The target is a thioesterase from Burkholderiaceae, or possibly one domain of it. The binding site spans a helical surface, neighboring strands and nearby loops, and mixes hydrophobic side chains with charged ones.

Target sequence: MSREPYSKTIVTRWADIDCNQHMRNSAYSDWATYVRSEWLNEAGFDVRTMVAANLAPVLFEERTRFLKEILLGEHVAIDLQLAGVNHDGSRFHMRQTFRRGDTPCAIYEIKGAWFDIALRRIVAPPPGLLEASDKLERTDDFAHLVSSRE

The starting design is a 94-residue minibinder that meets this site with two helices.

Starting sequence: GKKLTREEREEKLKEMREQFKQFMKMQEKLQENAPDIAKQYIMEENGIEEVSEEDEEEVENLARYIYDNFSRQMNVWMDHYMEKAEEILFERSQ

Predicted structure:
């Protein structure tokens, strides 16, 4: 199985910057969400497709670790790596590192699941989406997620 | 790119309005489901078969987070669609 890096480069804008001339805290979440949405689009699961399938990604936790300041007008690469997945892919941990060149500036992490709105349940993602997820690079500390009930 | 006819622009805008309506329906359904989603997650994370009265505050807090975060996700996704709708409207005015 061959895994590939996934990344998008953004350029910071005035809306991303706080009065201290640094990227504001909420901008990290917004750009990370944008990158994940672009990954979904490229995997064939744009918002329209997901709505038609009653499929929603639900996040339970997000964390941002700030390492270095990001300034207005900087080019920032934001990747997407799989940090964990359970047996059917219904639950996932993902990590997205914000980099200026080779320098990590922030590490954004989420815990989430795929939810079927009609069934009102956490569900395995469709096979095409599971395949796309399997192709993502994994973090060095990747772990298979287990519940206490398994 | 290419300039759309009046009929083509109106059909595209109609499709985008319908898409927006469906996004709003999904957000409403998620709001209704957020407590159930939170409960399912907490039960699995803690290895329990039911949520106790002591866990109800944790469930409620997580449910609120789930809904607020999903609303924020939808706003990021919808910005792209709204930018596209504005482009169509500007082309119409020319």
């Amino acid at each position: 199985m061959s895994r590939e890096p996934y990344s998008k480069t953004i350029v910071t804008r005035w809306a991303d910057i706080d009065c201290n001339q640094h990227m504001r805290n909420s901008a990290y979440s917004d750009w990370a969400t944008y990158v994940r949405s672009e990954w979904l689009n490229e995997a064939g699961f744009d918002v329209r497709t997901m709505v038609a399938a009653n499929l929603a990604p639900v996040l339970f936790e997000e964390r941002t670790r700030f390492l270095k300041e990001i300034l207005l007008g900087e080019h920032v690469a934001i990747d997407l790596q799989l940090a964990g997945v359970n047996h059917d892919g219904s639950r996932f941990h993902m990590r997205q590192t914000f980099r200026r060149g080779d320098t990590p500036c922030a590490i954004y992490e989420i815990k989430g699941a795929w939810f079927d709105i009609a069934l009102r349940r956490i569900v395995a993602p469709p096979p095409g989406l599971l395949e796309a997820s399997d192709k993502l690079e994994r973090t060095d500390d990747f772990a298979h997620l287990v519940s206490s009930r398994e | 790119g290419k300039k759309l006819t009046r009929e083509e622009r109106e059909e595209k805008l109609k499709e985008m309005r319908e898409q927006f309506k469906q996004f709003m329906k999904m957000q409403e359904k998620l709001q209704e489901n957020a407590p159930d989603i939170a409960k399912q997650y907490i039960m699995e994370e803690n290895g329990i078969e039911e949520v106790s009265e002591e866990d109800e505050e944790e469930v409620e807090n997580l449910a609120r987070y789930i809904y607020d975060n999903f609303s924020r996700q939808m706003n990021v996704w919808m910005d792209h669609y709204m930018e596209k709708a504005e482009e169509i409207l500007f082309e119409r005015s020319q």

Every structure and effect described here comes from computational prediction rather than measurement. Each mutant is made from the incumbent, the best design so far, and compared with it. Residues belong to the binder unless identified as the target's.

## Mutant 1

Compared with the incumbent, E44D+N46P+Y65D shows a predicted loss of affinity. On helix 1, Asp44 keeps the salt bridge to target Arg91, while Pro46 makes no lasting contact. On helix 2, Tyr65 lies across target Phe60, Glu61 and Glu62, but aspartate abandons them, perhaps repelled by the glutamates.

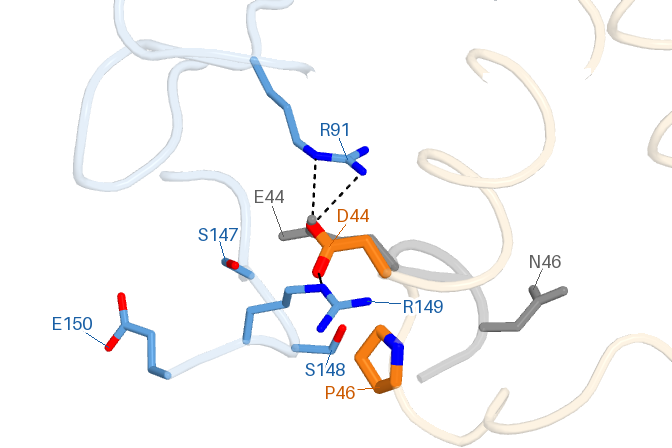
E44D+N46P near target Arg91 and Ser148, with old side chains gray, new ones orange and target residues blue. Only one of the repeated predictions is pictured each time, with dashes for its possible hydrogen bonds; the discussion ignores those that don't recur across predictions.

## Mutant 2

In this model, Y41E+V76I appears to leave binding no better or worse. Glu41, on helix 1, still touches target Phe60 and adds a salt bridge to target Arg91. Ile76, on helix 2, covers target Asp30, Thr33 and Tyr34 just as valine does.

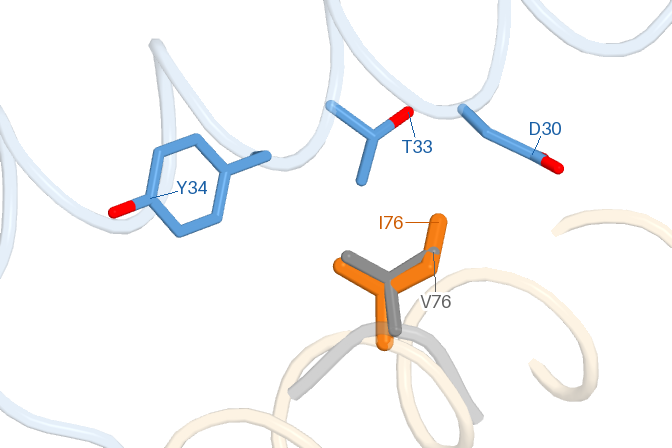
V76I beside target Asp30, Thr33 and Tyr34.

## Mutant 3

With E49D+L62W, contact with the target should weaken. Asp49, in the loop, gains a salt bridge to target Arg149, and Trp62 takes over leucine's place against target Phe60. Tyr65 loses its hydrogen bond to target Glu62, but the contacts offer no clear explanation.

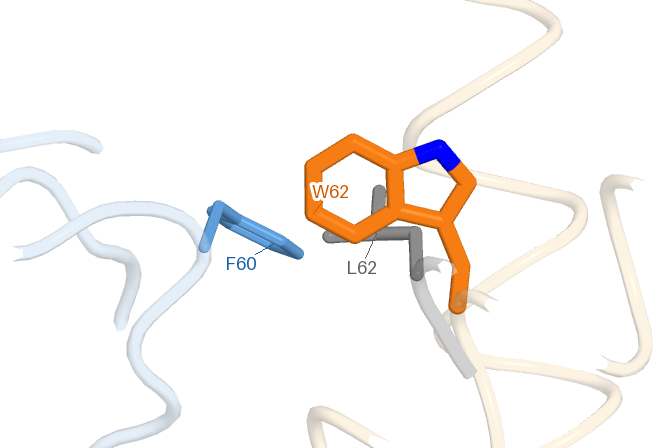
L62W beside target Phe60.

## Mutant 4

The binder carrying F23Y+M43I+I48V shows essentially no change in predicted affinity. Tyr23, on helix 1, rests on target Val47 as phenylalanine does. Position 43 stays out of the interface, and Val48 settles against target Arg149. All three swaps are chemically conservative.

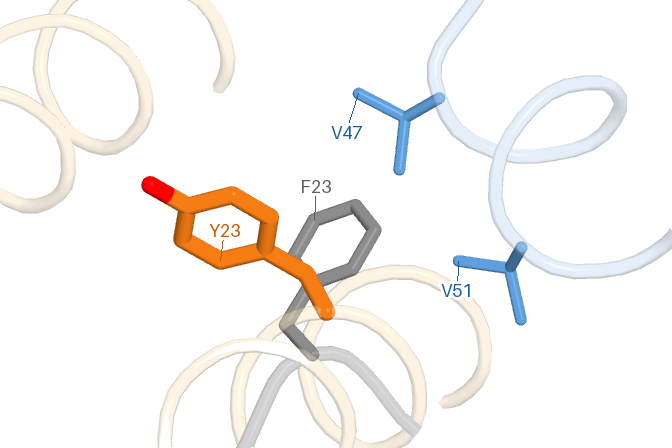
F23Y near target Val47 and Val51.

## Mutant 5

I37D+F70Y+V76T appears to leave the modelled binder far worse at binding. No reliable bound arrangement emerges, so the new contacts are unknown. In the incumbent, Ile37 on helix 1 lies against target Val58, Phe60 and Phe115. Burying a charge there would be costly, though the polar groups added at 70 and 76 may contribute.

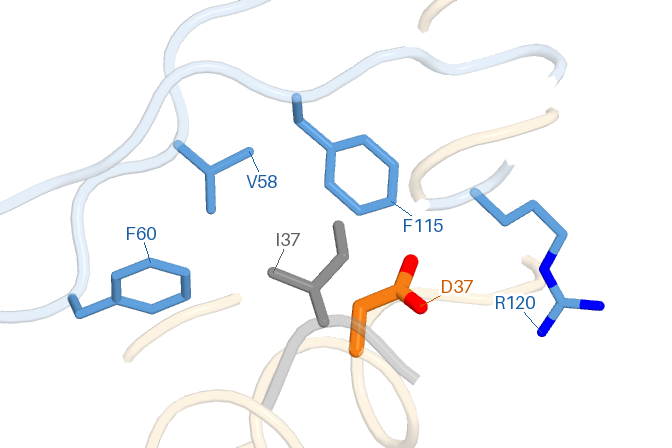
I37D with target Val58, Phe60 and Phe115.

## Mutant 6

With E44T+I48V, binding should persist about unchanged. Thr44 touches target Arg91 without glutamate's salt bridge, and Val48 only grazes target Arg149. The bridge looks dispensable, although new hydrogen bonds from Gln73 to target Thr33 and Arg36 may compensate.

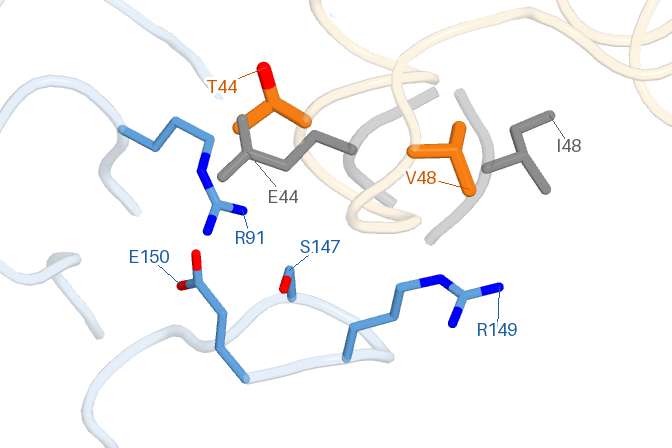
E44T+I48V near target Arg91 and Arg149.

## Mutant 7

Against the incumbent, Y65E+V76A+Y81H loses predicted affinity. Glu65 only skims the strand that tyrosine covers, Ala76 no longer reaches target Tyr34, and His81 gives up a faint contact with target Asp46 and Val47. Thinner packing along helix 2 is a plausible cause.

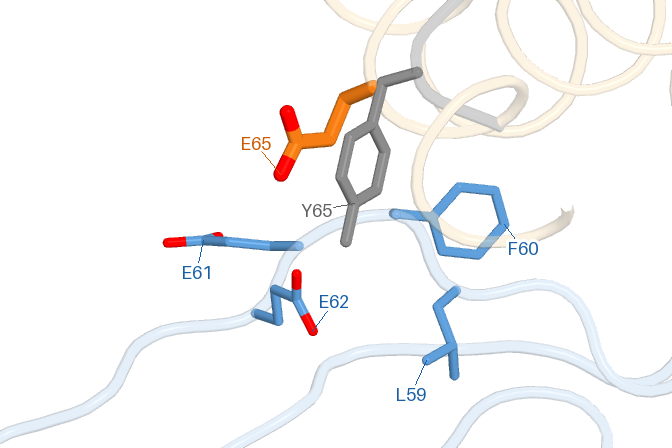
Y65E beside target Leu59, Phe60, Glu61 and Glu62.

## Mutant 8

In the model, Y65R+R72G appears to bind less well. Arg65 merely brushes target Phe60, so a positive charge does not reproduce the ring's contacts either. Gly72 forfeits arginine's hydrogen bond to target Ser29 and salt bridge to target Glu62, and may also loosen helix 2.

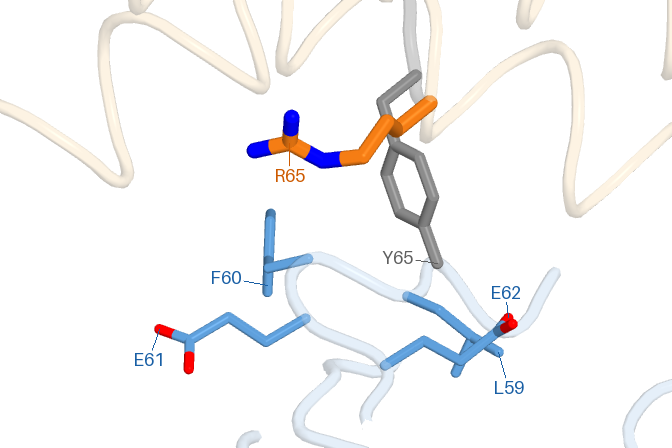
Y65R near target Phe60, Glu61 and Glu62.

## Mutant 9

With G47N+Y65F, the interface should hold about steady. Asn47 brings the loop against target Ser148 and Arg149. Phe65 lacks tyrosine's hydrogen bond but keeps its packing and adds target Leu59, suggesting that the ring matters more than the hydroxyl.

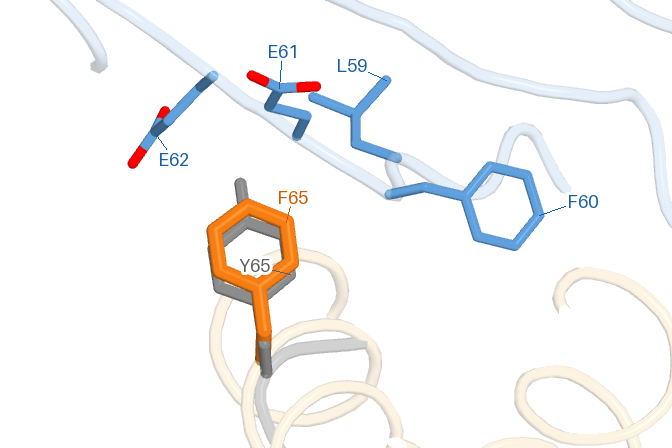
Y65F beside target Leu59, Phe60, Glu61 and Glu62.

## Mutant 10

K29Y+N33D+V76Y shows a drop in computed affinity. Tyr29 retains lysine's contact with target Ile117. Asp33 forms a salt bridge to target Arg120, but Asp36 loses its own, and Gln40 loses its hydrogen bonds to the target backbone. Tyr76 keeps only target Tyr34, perhaps being too bulky for valine's place.

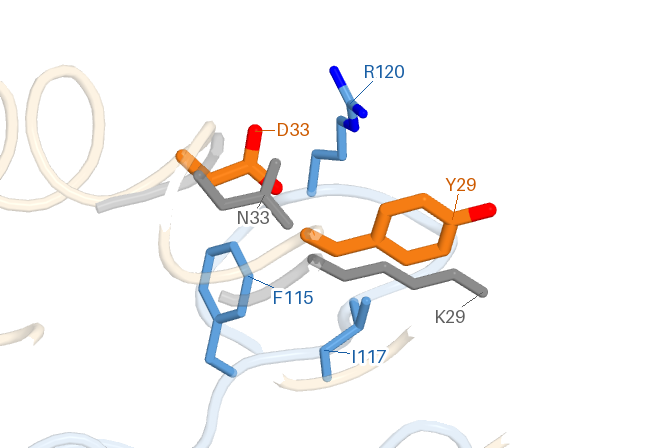
K29Y+N33D near target Phe115, Ile117 and Arg120.

## Mutant 11

M26L+E44N+V76H appears to leave the modelled binder a poorer partner. Methionine at 26, on helix 1, spans target Val51 and Ile117, whereas the shorter leucine reaches only the valine. Asn44 nearly lets go of target Arg91. His76 adds a hydrogen bond to the backbone of target Asp30, evidently without offsetting the losses.

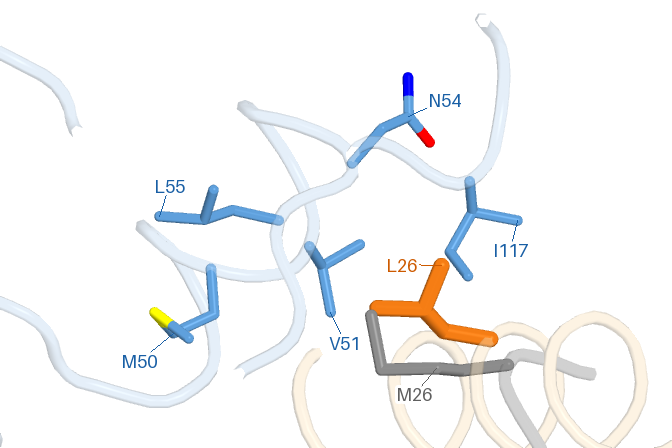
M26L near target Val51 and Ile117.

## Mutant 12

With K29R+I37T, binding should weaken. Arg29 gains a hydrogen bond to the backbone of target Ile117, but Thr37 loses target Val58 and brings a hydroxyl beside target Phe60 and Phe115. That polarity may be unwelcome. Glu44 also parts from target Arg91.

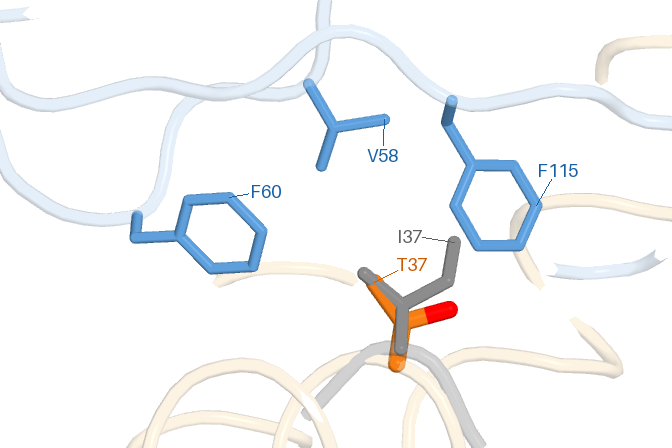
I37T beside target Val58, Phe60 and Phe115.

## Mutant 13

Compared with the incumbent, M26H+N46Y+Y65F gains predicted affinity, and all three swaps carry forward. His26 keeps methionine's partners, adds target Asn54 and Leu55, and hydrogen-bonds to the backbone of that leucine. Tyr46 has no stable contact, and Phe65 packs as in mutant 9. Histidine is the likeliest contributor, but no mutant isolates it.

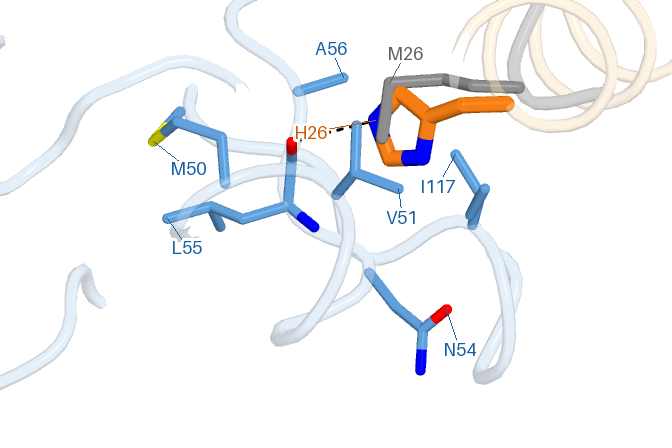
M26H among target Val51, Asn54, Leu55 and Ile117.

## Mutant 14

In this model, V76I+W77M appears to bind worse than the new incumbent. Trp77, on helix 2, covers target Val47, Met50 and Pro57, while methionine misses the proline. Ile76 trades target Tyr34 for Asp30. Since mutant 2 tolerates Ile76, suspicion falls on the lost ring.

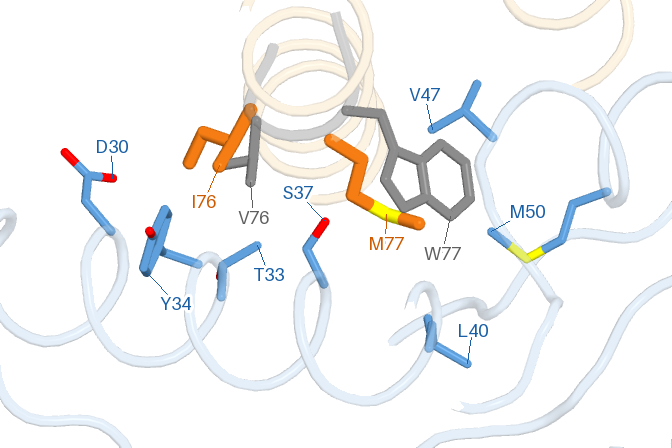
V76I+W77M near target Asp30, Thr33, Tyr34, Val47 and Met50.

## Mutant 15

With H26Y+Y41E+W77F, binding should stay much the same. Tyr26 preserves the hydrogen bond to the target's Leu55 backbone. Glu41 pairs with target Arg91 while Glu44 and Glu45 lose their bridges to it. Phe77 keeps tryptophan's partners and adds target Ser37 and Leu40, so a smaller ring seems sufficient.

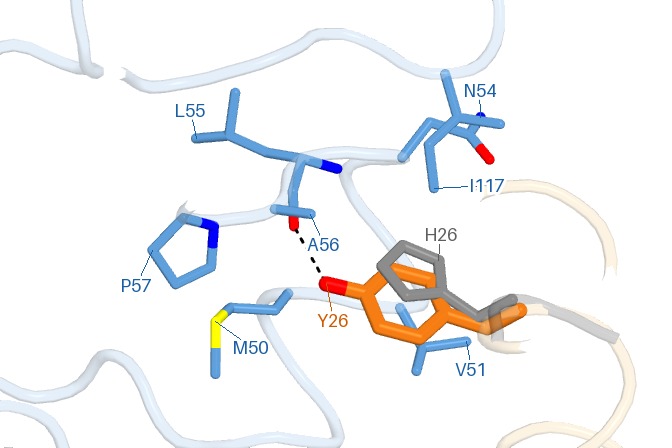
H26Y among target Val51, Leu55, Ala56 and Ile117.

## Mutant 16

The binder carrying I37A+H80L shows a gain in predicted affinity and becomes the incumbent. On helix 2, Leu80 replaces histidine's hydrogen bonds to target Glu38 and Asn41 with packing against target Tyr34, Ser37 and Glu38. Ala37 touches only target Phe115, while nearby Asn33 and Gln40 gain hydrogen bonds to the target backbone. A small nonpolar residue may let helix 1 seat better, though the two swaps' effects cannot be separated.

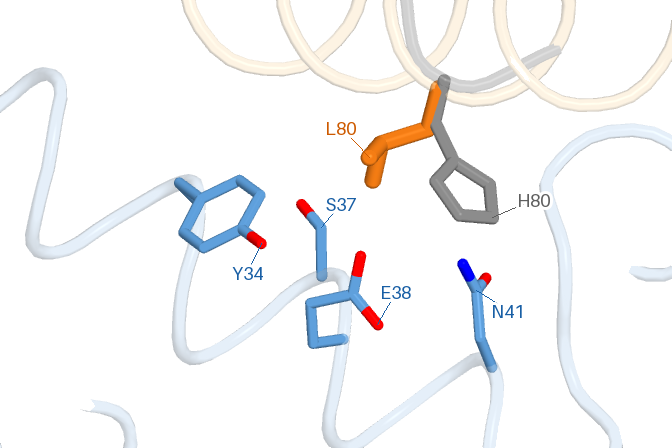
H80L beside target Tyr34, Ser37, Glu38 and Asn41.

## Mutant 17

H26Y+N33Q+Y41E appears to leave modelled binding about level. Tyr26 and Gln33 preserve the hydrogen bonds to the target backbone at Leu55 and Ile117, though Gln33 drops the one to target Arg120. Glu41 again takes target Arg91 from Glu44 and Glu45, exchanging salt bridges rather than adding to them.

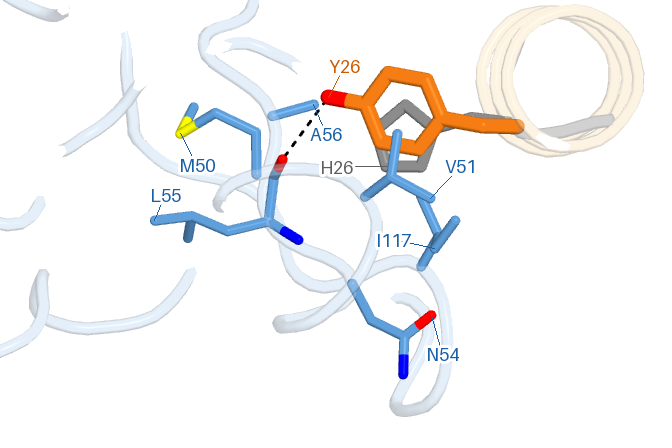
H26Y near target Val51, Leu55 and Ile117.

## Mutant 18

With Y41H+I66V, contact with the target should weaken. His41 still touches target Phe60 and Arg91, but hydrogen-bonds to the arginine instead of target Glu61. Val66, on helix 2, keeps isoleucine's partners, target Val58 and Phe60. Smaller side chains may pack less snugly, but the contacts do not settle the cause.

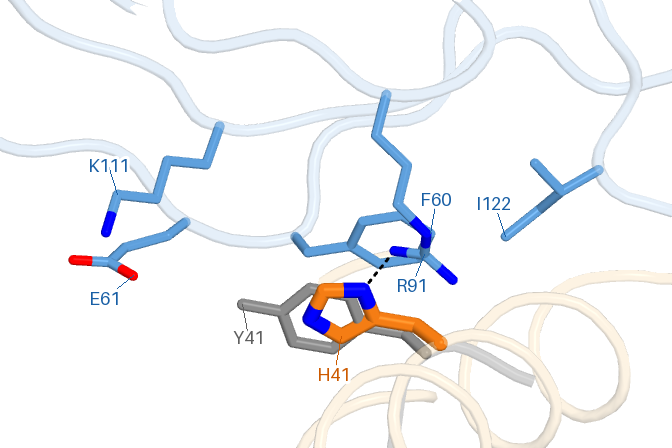
Y41H near target Phe60, Glu61 and Arg91.

## What the predictions favor

The best design overall is mutant 16, which carries M26H+I37A+N46Y+Y65F+H80L and is predicted to bind far better than the start, with a confidently modelled interface.

Final sequence: GKKLTREEREEKLKEMREQFKQFMKHQEKLQENAPDAAKQYIMEEYGIEEVSEEDEEEVENLARFIYDNFSRQMNVWMDLYMEKAEEILFERSQ

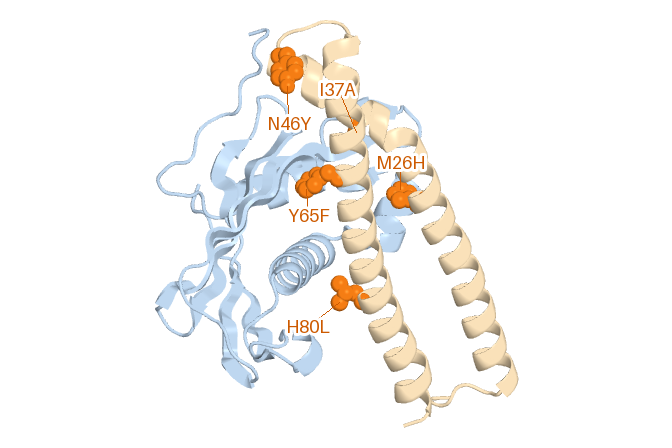
The final complex, with the target pale blue, the binder pale orange and side chains that differ from the start as orange spheres.

Because the swaps come in groups, preferences at single positions are inferences. On helix 1, the predictions favor histidine or tyrosine at 26, able to pack between target Val51 and Ile117 while hydrogen-bonding to the target backbone. Position 37 suits a nonpolar residue facing target Phe115, and alanine is enough. Asn33, Asp36 and Gln40 supply polar partners around target Arg120.

On helix 2, they favor an aromatic ring at 65 over the target's Leu59 to Glu62 strand, and another at 77 against target Val47, Met50 and Pro57. Leu62 and Ile66 cover target Phe60, and Arg72 faces the target's acidic residues. Valine at 76 and leucine at 80 provide compact hydrophobic packing around target Tyr34.

The predictions disfavor mutants with polar residues at 37, charges at 65, glycine at 72, or tiny, bulky or polar replacements at 76. Rearranging salt bridges around target Arg91 brings no predicted gain, so what this target seems to want most is well-fitted packing supported by hydrogen bonds to its backbone.